# Designing a minibinder against the PLEKHA7 PH domain

The target was the PH domain of mouse Pleckstrin homology domain-containing family A member 7.

Target sequence: PVVVRGWLHKQDSSGMRLWKRRWFVLADYCLFYYKDSREEAVLGSIPLPSYVISPVAPEDRISRKYSFKAVHTGMRALIYSTTTAGSQMEHSGMRTYYFSADTLEDMNAWVRAMNQAAQ

Starting binder: SEELRKIAAFYLLFLVFLYERAIKEGGNKKLFKIADKLFKSNQEALRKGDYKEFRKLAKKELGEDYDKYMKEFKEEMAKQ

The two are predicted to dock like this:
Amino acid sequence: PVVVRGWLHKQDSSGMRLWKRRWFVLADYCLFYYKDSREEAVLGSIPLPSYVISPVAPEDRISRKYSFKAVHTGMRALIYSTTTAGSQMEHSGMRTYYFSADTLEDMNAWVRAMNQAAQ
Amino acid sequence: SEELRKIAAFYLLFLVFLYERAIKEGGNKKLFKIADKLFKSNQEALRKGDYKEFRKLAKKELGEDYDKYMKEFKEEMAKQ
């Protein structure tokens, strides 16, 4: 069943760091996002158990209010556990996601729900 | 649709299992690359509403290990 659905801004993966408003559905321990509330074509998905939900840090350089991030646990473990010859693995499905809610109340509700799915 | 999201979630969680296994095996780079490839295939399968190509790719990439990993994953899911 769906736990939460609603609008959030998500930072685009482009080098411009543009923010896009997406319709998110949290269901079955996964976050799915769409262009709008018609939920017609999924734009992407995030399996929350592989992520940690945390506040943004100053080094993230995020100026939007009510922001939070999802950081992939596998990326941290990979860096710790491998001694590569100067290369790191590229991980198109393991990127960090940055989110911004419209209100503090909305942010807290999303973070709480996402943390529950992530454990 | 809700049913399609459930199928997508099942396979996404399987991919989480594969990532965790790769880390446990000392950073198994081959398995990581397979999981990344399958993650992209899952997104396409969800968009198309058809998981036939995802399953074909998963069996091809994992070979004989596909049945083993899927069995182990299902056993872990059943414990929840």
């Amino acid at each position: 069943p769906v736990v939460v659905r609603g609008w959030l801004h998500k930072q685009d993966s482009s080098g411009m760091r543009l923010w896009k408003r997406r319709w998110f559905v949290l269901a079955d321990y996964c976050l799915f996002y769409y262009k709008d509330s018609r939920e017609e074509a999924v734009l992407g998905s995030i399996p929350l158990p592989s992520y940690v939900i945390s506040p943004v840090a100053p080094e993230d350089r995020i100026s939007r209010k009510y922001s939070f991030k999802a950081v992939h646990t596998g990326m941290r473990a990979l860096i710790y556990s491998t001694t590569t010859a100067g290369s790191q693995m590229e991980h198109s499905g393991m990127r960090t996601y940055y989110f911004s809610a419209d209100t503090l109340e909305d942010m807290n509700a999303w973070v709480r729900a996402m943390n529950q799915a992530a454990q | 649709s809700e049913e399609l999201r459930k199928i997508a979630a099942f396979y996404l969680l399987f991919l989480v299992f594969l990532y965790e296994r790769a880390i446990k095996e000392g950073g198994n780079k081959k398995l990581f690359k397979i999981a990344d490839k399958l993650f992209k295939s899952n997104q396409e399968a969800l968009r198309k509403g058809d998981y036939k190509e995802f399953r074909k790719l998963a069996k091809k990439e994992l070979g004989e290990d596909y049945d083993k990993y899927m069995k182990e994953f299902k056993e872990e899911m059943a414990k929840q």

Every structure and outcome here came from a model's prediction, and none was measured in an experiment.

## Trial 1: Glu2 to Phe, Arg5 to Met, Lys6 to Tyr

We began in the binder's first helix. Its Glu2 and Lys6 grazed target Pro1 and Asp28, respectively. Its Arg5 packed against target Phe32, hydrogen-bonded to Tyr34 and formed a salt bridge with Glu39, while lying near the target's own Arg5.

The triple change was predicted to be neutral for binding, so the starting design remained our reference, the best so far. Met5 lay against target Val25, Ala27 and Phe32, Phe2 met target Val2, and Tyr6 met target Pro1 and Asp28. Extra packing and less charge repulsion may have offset the lost polar bonds.

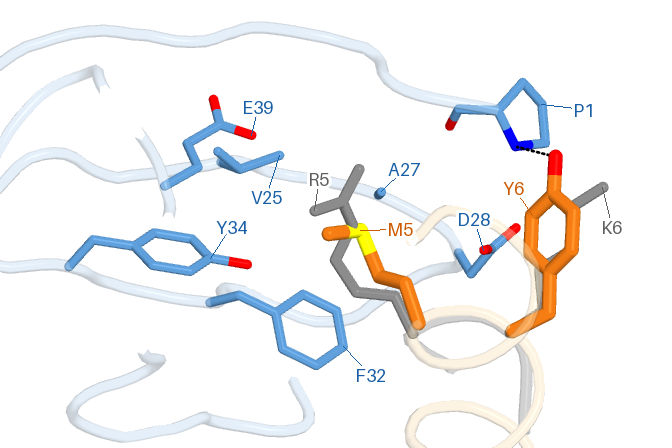
Arg5 to Met and Lys6 to Tyr, old side chains gray and new ones orange, with target residues including Asp28, Phe32 and Tyr34 in blue. These views use one predicted model apiece and draw its polar contacts as dashes; only those that persist from model to model count as bonds in the text.

## Trial 2: Ile23 to Glu

Farther along that helix, binder Ile23 rested on target Gly74 and Ala77.

For the Glu23 variant, we expected binding on par with the reference's. The binder shifted, and glutamate hydrogen-bonded to the backbone of target Met75 and Arg76. Binder Phe32 meanwhile left target Leu78 and Met94, perhaps cancelling any gain.

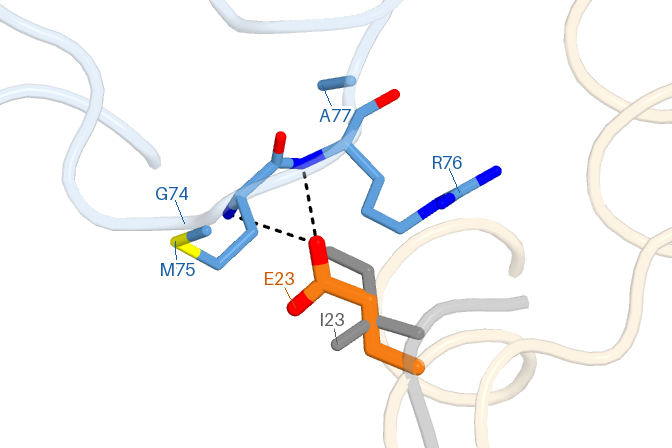
Ile23 to Glu beside target Gly74, Met75, Arg76 and Ala77.

## Trial 3: Glu2 to Gln, Arg5 to Lys, Lys40 to Leu

Binder Glu2 and second-helix Lys40 only brushed target Pro1 and Ser92, respectively, while binder Arg5 engaged target Phe32, Tyr34 and Glu39.

These swaps, applied together, yielded a far looser binder in the prediction. No reliable pose emerged, so contacts could not tell us why.

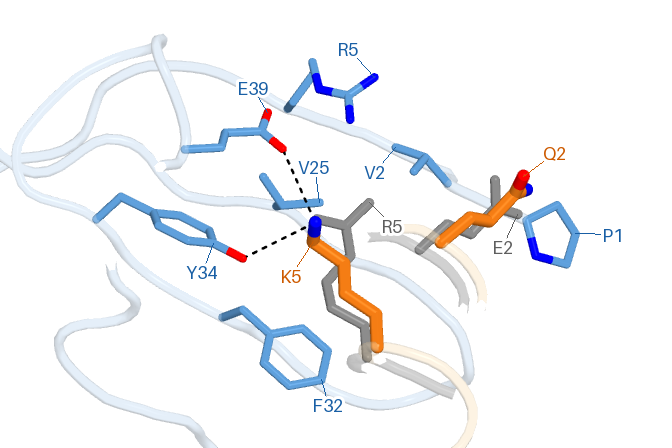
Arg5 to Lys and Glu2 to Gln, with target Pro1, Phe32, Tyr34 and Glu39.

## Trial 4: Glu76 to Gln

Glu76, in the binder's fourth helix, had no lasting contact with the target.

Engineered into the reference, this swap preserved predicted binding. Gln76 also stayed clear of the target, which probably explained the indifference despite small contact changes elsewhere. The starting design was still our reference.

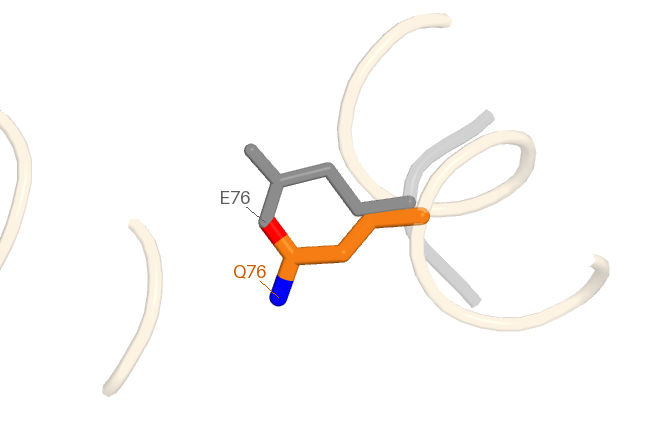
Glu76 to Gln, with no target residue close enough to draw.

## Trial 5: Ala9 to Ser, Phe32 to Trp, Lys40 to Asp

In the first helix, binder Ala9 touched target Cys30. In the second, binder Phe32 sat against target Leu78, Met89 and Met94, and binder Lys40 skimmed target Ser92.

What these swaps did to predicted binding was strengthen it greatly, and this became the reference. Ser9 met target Asp28, Trp32 met target Met75 and Leu78, and Asp40 still only skimmed Ser92. Binder Leu12 lost target Phe32, but binder Gln43 gained a hydrogen bond to target Ser45, and binder Arg47 one to the backbone of target Leu43. Those bonds along a target strand may have driven the gain, though no single swap could claim it.

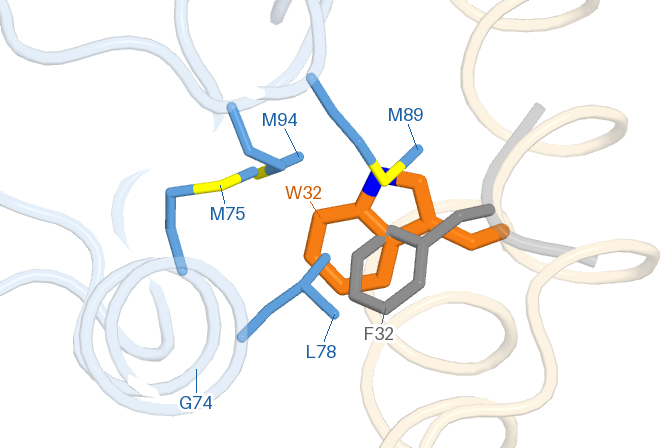
Binder Phe32 to Trp among target Met75, Leu78, Met89 and Met94.

## Trial 6: Arg5 to Ser, Leu13 to Phe, Phe39 to Val

Binder Arg5 covered the patch around target Phe32. Binder Leu13 leaned on target Tyr29 and Pro49, and binder Phe39 on target Pro47 and Gly93.

The combined change was predicted to hurt binding badly, and the binder could not be placed with confidence. Shrinking two interface side chains while enlarging another plausibly spoiled the fit.

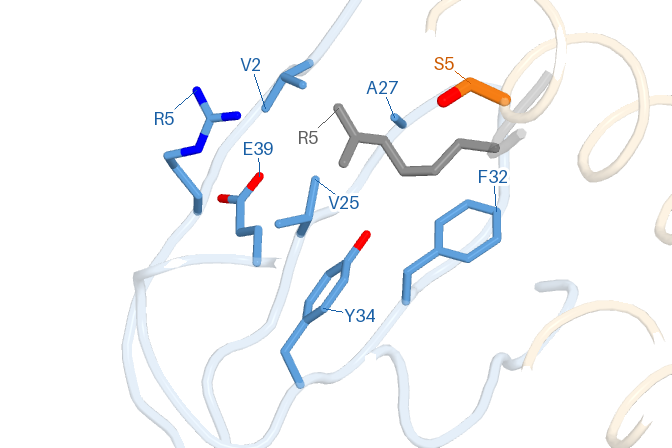
Arg5 to Ser, laid onto the earlier design's pose, near target Phe32, Tyr34 and Glu39.

## Trial 7: Ile23 to His

In this reference, binder Ile23 touched Gly74 in a target loop.

For the His23 variant, we expected binding to be much weaker than the reference's. Histidine kept no steady hold on the target, although binder Val16 gained target Pro49. Since glutamate had been tolerated earlier, the rigid ring seemed a likelier problem than polarity.

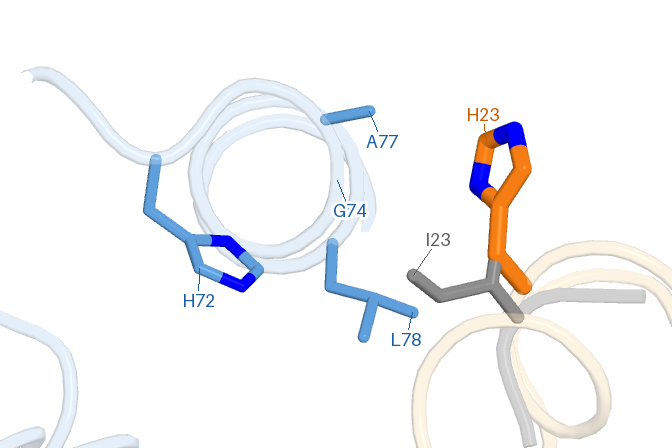
Ile23 to His near target His72, Gly74, Ala77 and Leu78.

## Trial 8: Asn42 to His

Asn42, in the binder's second helix, made only glancing contact with target Ser45.

Asn42 to His, applied to this binder, yielded far looser modelled binding. Histidine was just as peripheral, but binder Gln43 and Arg47 lost their hydrogen bonds to target Ser45 and Leu43. The bulkier residue apparently disturbed its neighbours' hold on the strand.

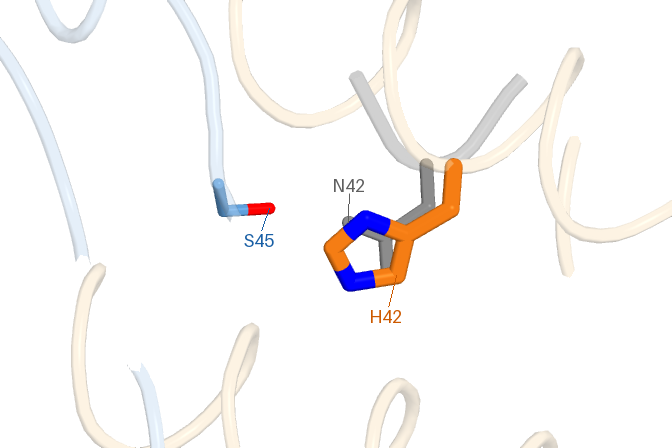
Asn42 to His beside target Ser45.

## Trial 9: Ala8 to Leu, Leu46 to Pro, Arg47 to Ala

Binder Ala8 and Leu46 both touched target Phe32, with Leu46 also reaching target Val42 and Gly44. Binder Arg47 bonded to the backbone of target Leu43.

Engineered into the reference, these swaps sharply loosened predicted binding. Leu8 added target Val42, but Pro46 and Ala47 lost contact, binder Gln43 released target Ser45, and binder Phe39 left target Pro47. Proline cannot donate a helical backbone hydrogen bond, which made it a natural suspect, though it was never tested alone.

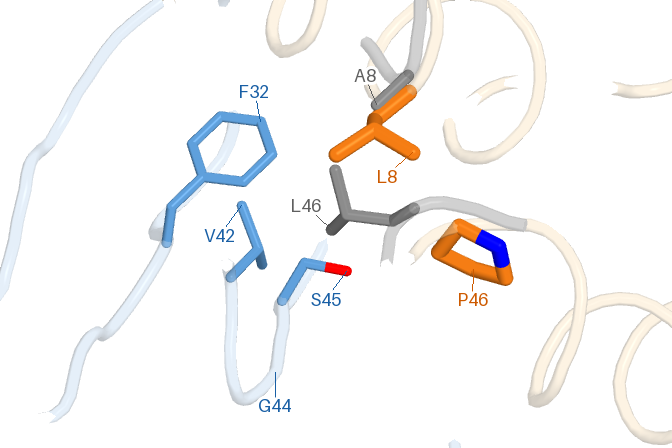
Leu46 to Pro and Ala8 to Leu, with target Phe32, Val42, Gly44 and Ser45.

## Trial 10: Leu12 to Asn

Midway along the first helix, binder Leu12 lay against target Cys30 and Pro47.

What this swap did to computed binding was strengthen it, and we carried it forward. Asn12 kept both contacts and added a hydrogen bond to target Ser45. Binder Ser9 also bonded to the backbone of target Asp28, while binder Arg5 lost target Val25. The amide probably suited this spot because it filled similar space while offering the serine a polar partner.

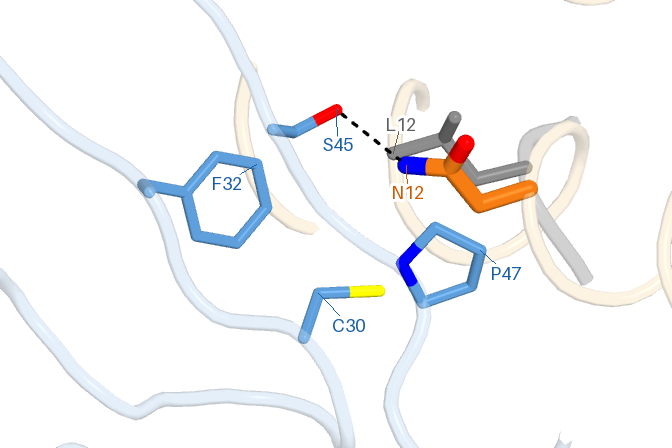
Leu12 to Asn with target Cys30, Phe32, Ser45 and Pro47.

## Trial 11: Asp67 to Glu

Binder Asp67, in the fourth helix, had no regular partner on the target.

The Asp67 to Glu change was predicted to be neutral for binding. Glutamate found no partner either, and the same charge on a longer side chain presumably mattered little there.

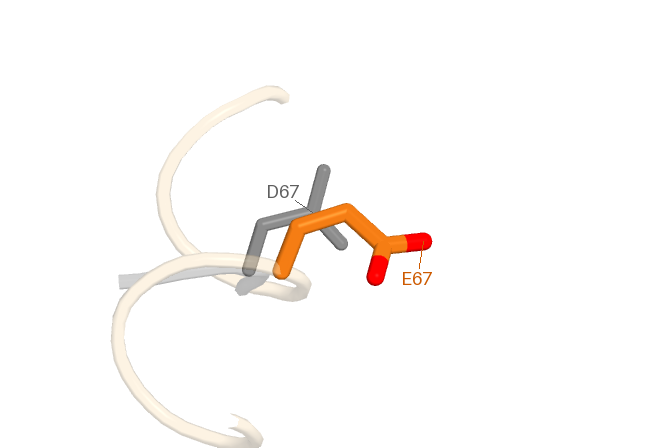
Asp67 to Glu, with no target residue near enough to show.

## Trial 12: Arg5 to His

Binder Arg5 still engaged target Phe32, Tyr34 and Glu39, close to the positive charge of target Arg5.

For the His5 variant, we expected binding to match that of the reference, which stayed in place. Histidine kept the Phe32 packing and the Tyr34 hydrogen bond, while both the salt bridge and the like-charge pairing disappeared. Binder Phe39 also lost target Pro47. The salt bridge therefore looked dispensable.

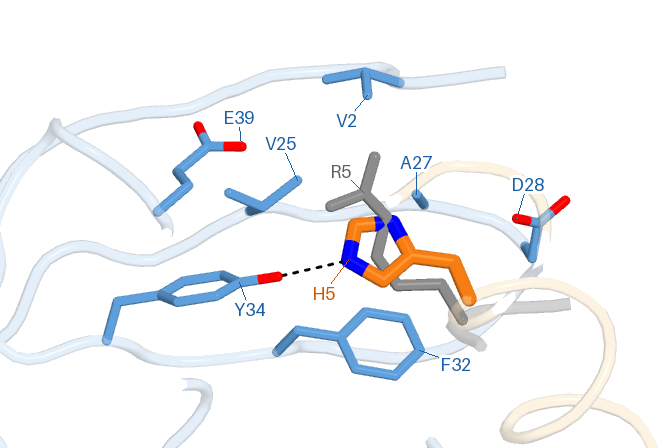
Arg5 to His beside target Phe32, Tyr34 and Glu39.

## Trial 13: Tyr19 to Val, Ile23 to Gln, Lys29 to Tyr

Binder Tyr19, Ile23 and Lys29 touched target Met94, Gly74 and Ser81, respectively.

Applied together, these swaps yielded a binder predicted to be equivalent to the reference, and they were not kept. Val19 retained target Met94, Gln23 grazed target Gly74 and Leu78, and Tyr29 met target Thr82. This region seemed fairly accommodating, although opposing effects could have cancelled.

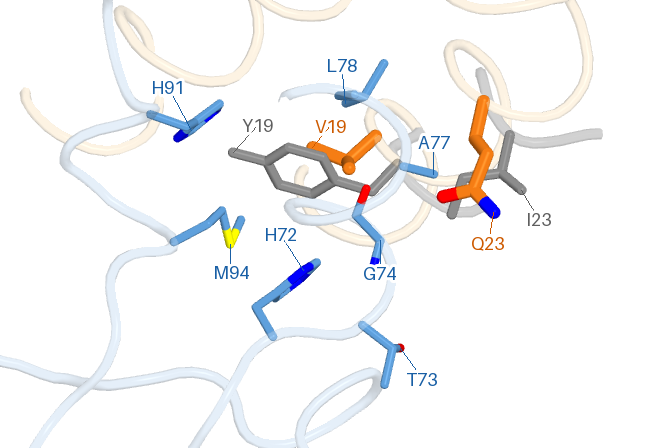
Tyr19 to Val and Ile23 to Gln, with target Gly74, Leu78, His91 and Met94.

## Trial 14: Arg5 to Val, Leu46 to Ser, Arg47 to Leu

Binder Arg5 and Leu46 shared target Phe32. Leu46 also covered target Val42, Gly44 and Ser45, and binder Arg47 held target Leu43.

Engineered into the reference, this set loosened modelled binding severely. With no trustworthy pose, we could only suspect that both helices had lost their footing on the target's strands.

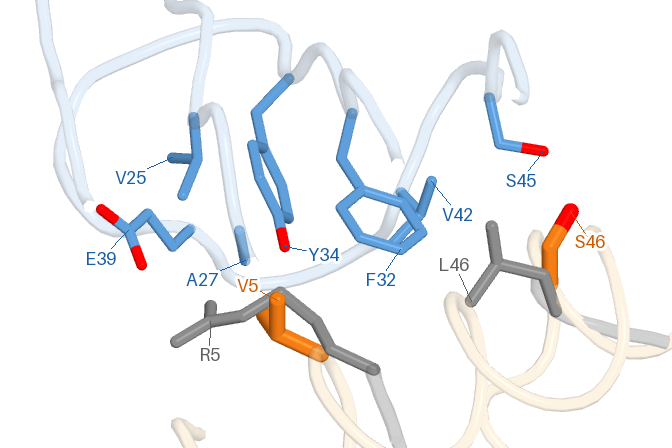
Arg5 to Val and Leu46 to Ser, with target Phe32, Tyr34, Val42 and Ser45.

## Trial 15: Arg5 to Lys

This time lysine came alone, replacing the binder arginine that touched target Phe32, Tyr34 and Glu39.

What the swap did to predicted binding was weaken it. Lys5 kept the Phe32 packing and the salt bridge but lost the Tyr34 bond, and binder Ser9 no longer packed against target Asp28. Charge alone seemed insufficient: histidine had kept that bond, and methionine may have compensated with broader packing.

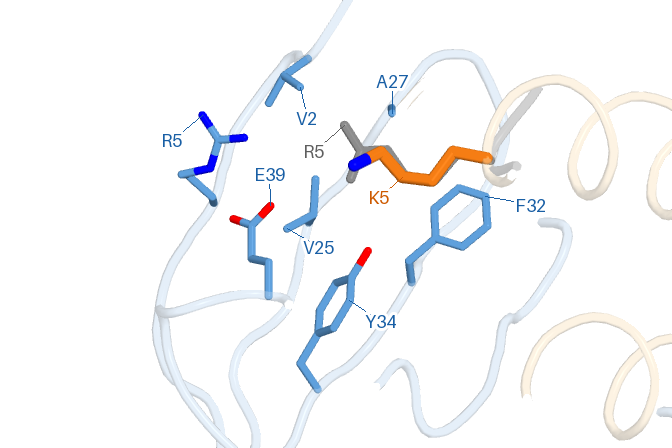
Arg5 to Lys near target Arg5, Phe32, Tyr34 and Glu39.

## Trial 16: Trp32 to Phe

Binder Trp32 now rested on target Leu78, and this swap restored the starting residue.

The Trp32 to Phe change was predicted to help binding, and it entered the reference. Phenylalanine settled against target His91 and Met94. Binder Tyr19 gained target His91 and a hydrogen bond to the backbone of target Gly93, and binder Arg5 regained target Val25. The smaller ring probably fitted this loop better, suggesting that tryptophan had been a passenger in trial 5.

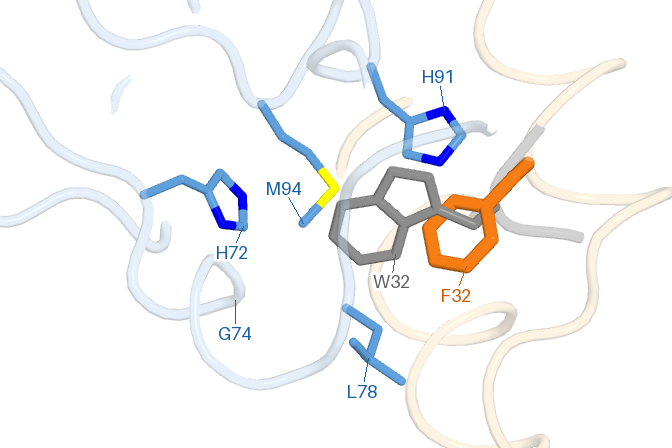
Trp32 to Phe among target Leu78, His91 and Met94.

## Trial 17: Phe32 to Ser

Serine then replaced the binder ring that lay on target His91 and Met94.

For the Ser32 variant, we expected weaker binding than the reference's. Serine touched target Leu78 instead, and binder Tyr19 lost target His91 and Gly93. New contacts from binder Asp36 and Phe39 to target Gly93 and Met94 apparently did not compensate. Serine was probably too small to support the loop.

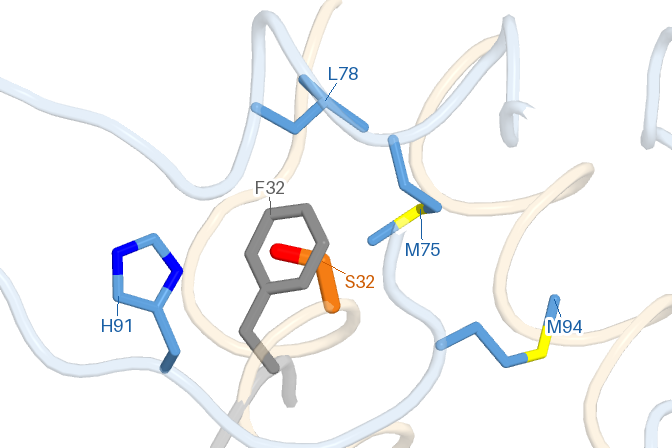
Binder Phe32 to Ser with target Met75, Leu78, His91 and Met94.

## What the target wanted from a binder

The best design came from trial 16 and was predicted to bind far more strongly than the start, with a confidently modelled interface. It carried Ala9 to Ser, Leu12 to Asn and Lys40 to Asp.

Final binder: SEELRKIASFYNLFLVFLYERAIKEGGNKKLFKIADKLFDSNQEALRKGDYKEFRKLAKKELGEDYDKYMKEFKEEMAKQ

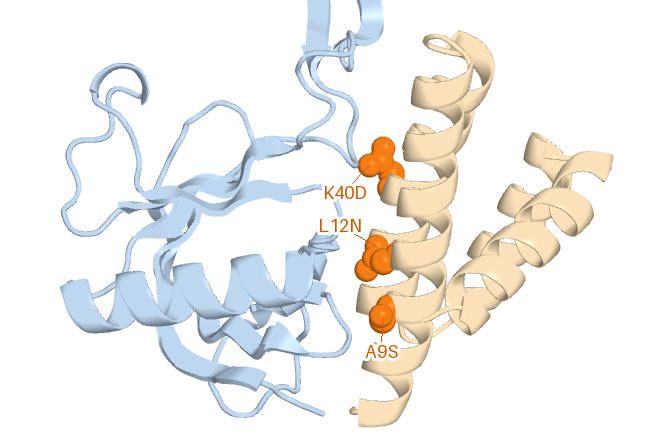
The final complex, target pale blue and binder pale orange, with side chains that differ from the start as orange spheres.

So what did the predictions favor? First came nonpolar packing: binder Ala8 and Leu46 on target Phe32, binder Leu13 on target Tyr29 and Pro49, and binder Val16 and Phe39 on target Pro47.

Next came polar partners. Binder Asn12 and Gln43 hydrogen-bonded to target Ser45, while binder Arg47 and Ser9 bonded to the backbones of target Leu43 and Asp28, respectively. At binder position 5, the predictions favored arginine or histidine, which reached both target Phe32 and Tyr34, over lysine; methionine was tolerated alongside other swaps.

Against the target loop from His91 to Met94, they favored phenylalanine at binder position 32 over tryptophan or serine. Binder Tyr19, Asp36 and Asp40 added hydrogen bonds there, though none was tested alone.

Finally, the predictions argued against histidine at binder positions 23 and 42, and against combinations that stripped out binder Phe39, or Leu46 and Arg47. Conservative swaps in the fourth helix offered no predicted gain.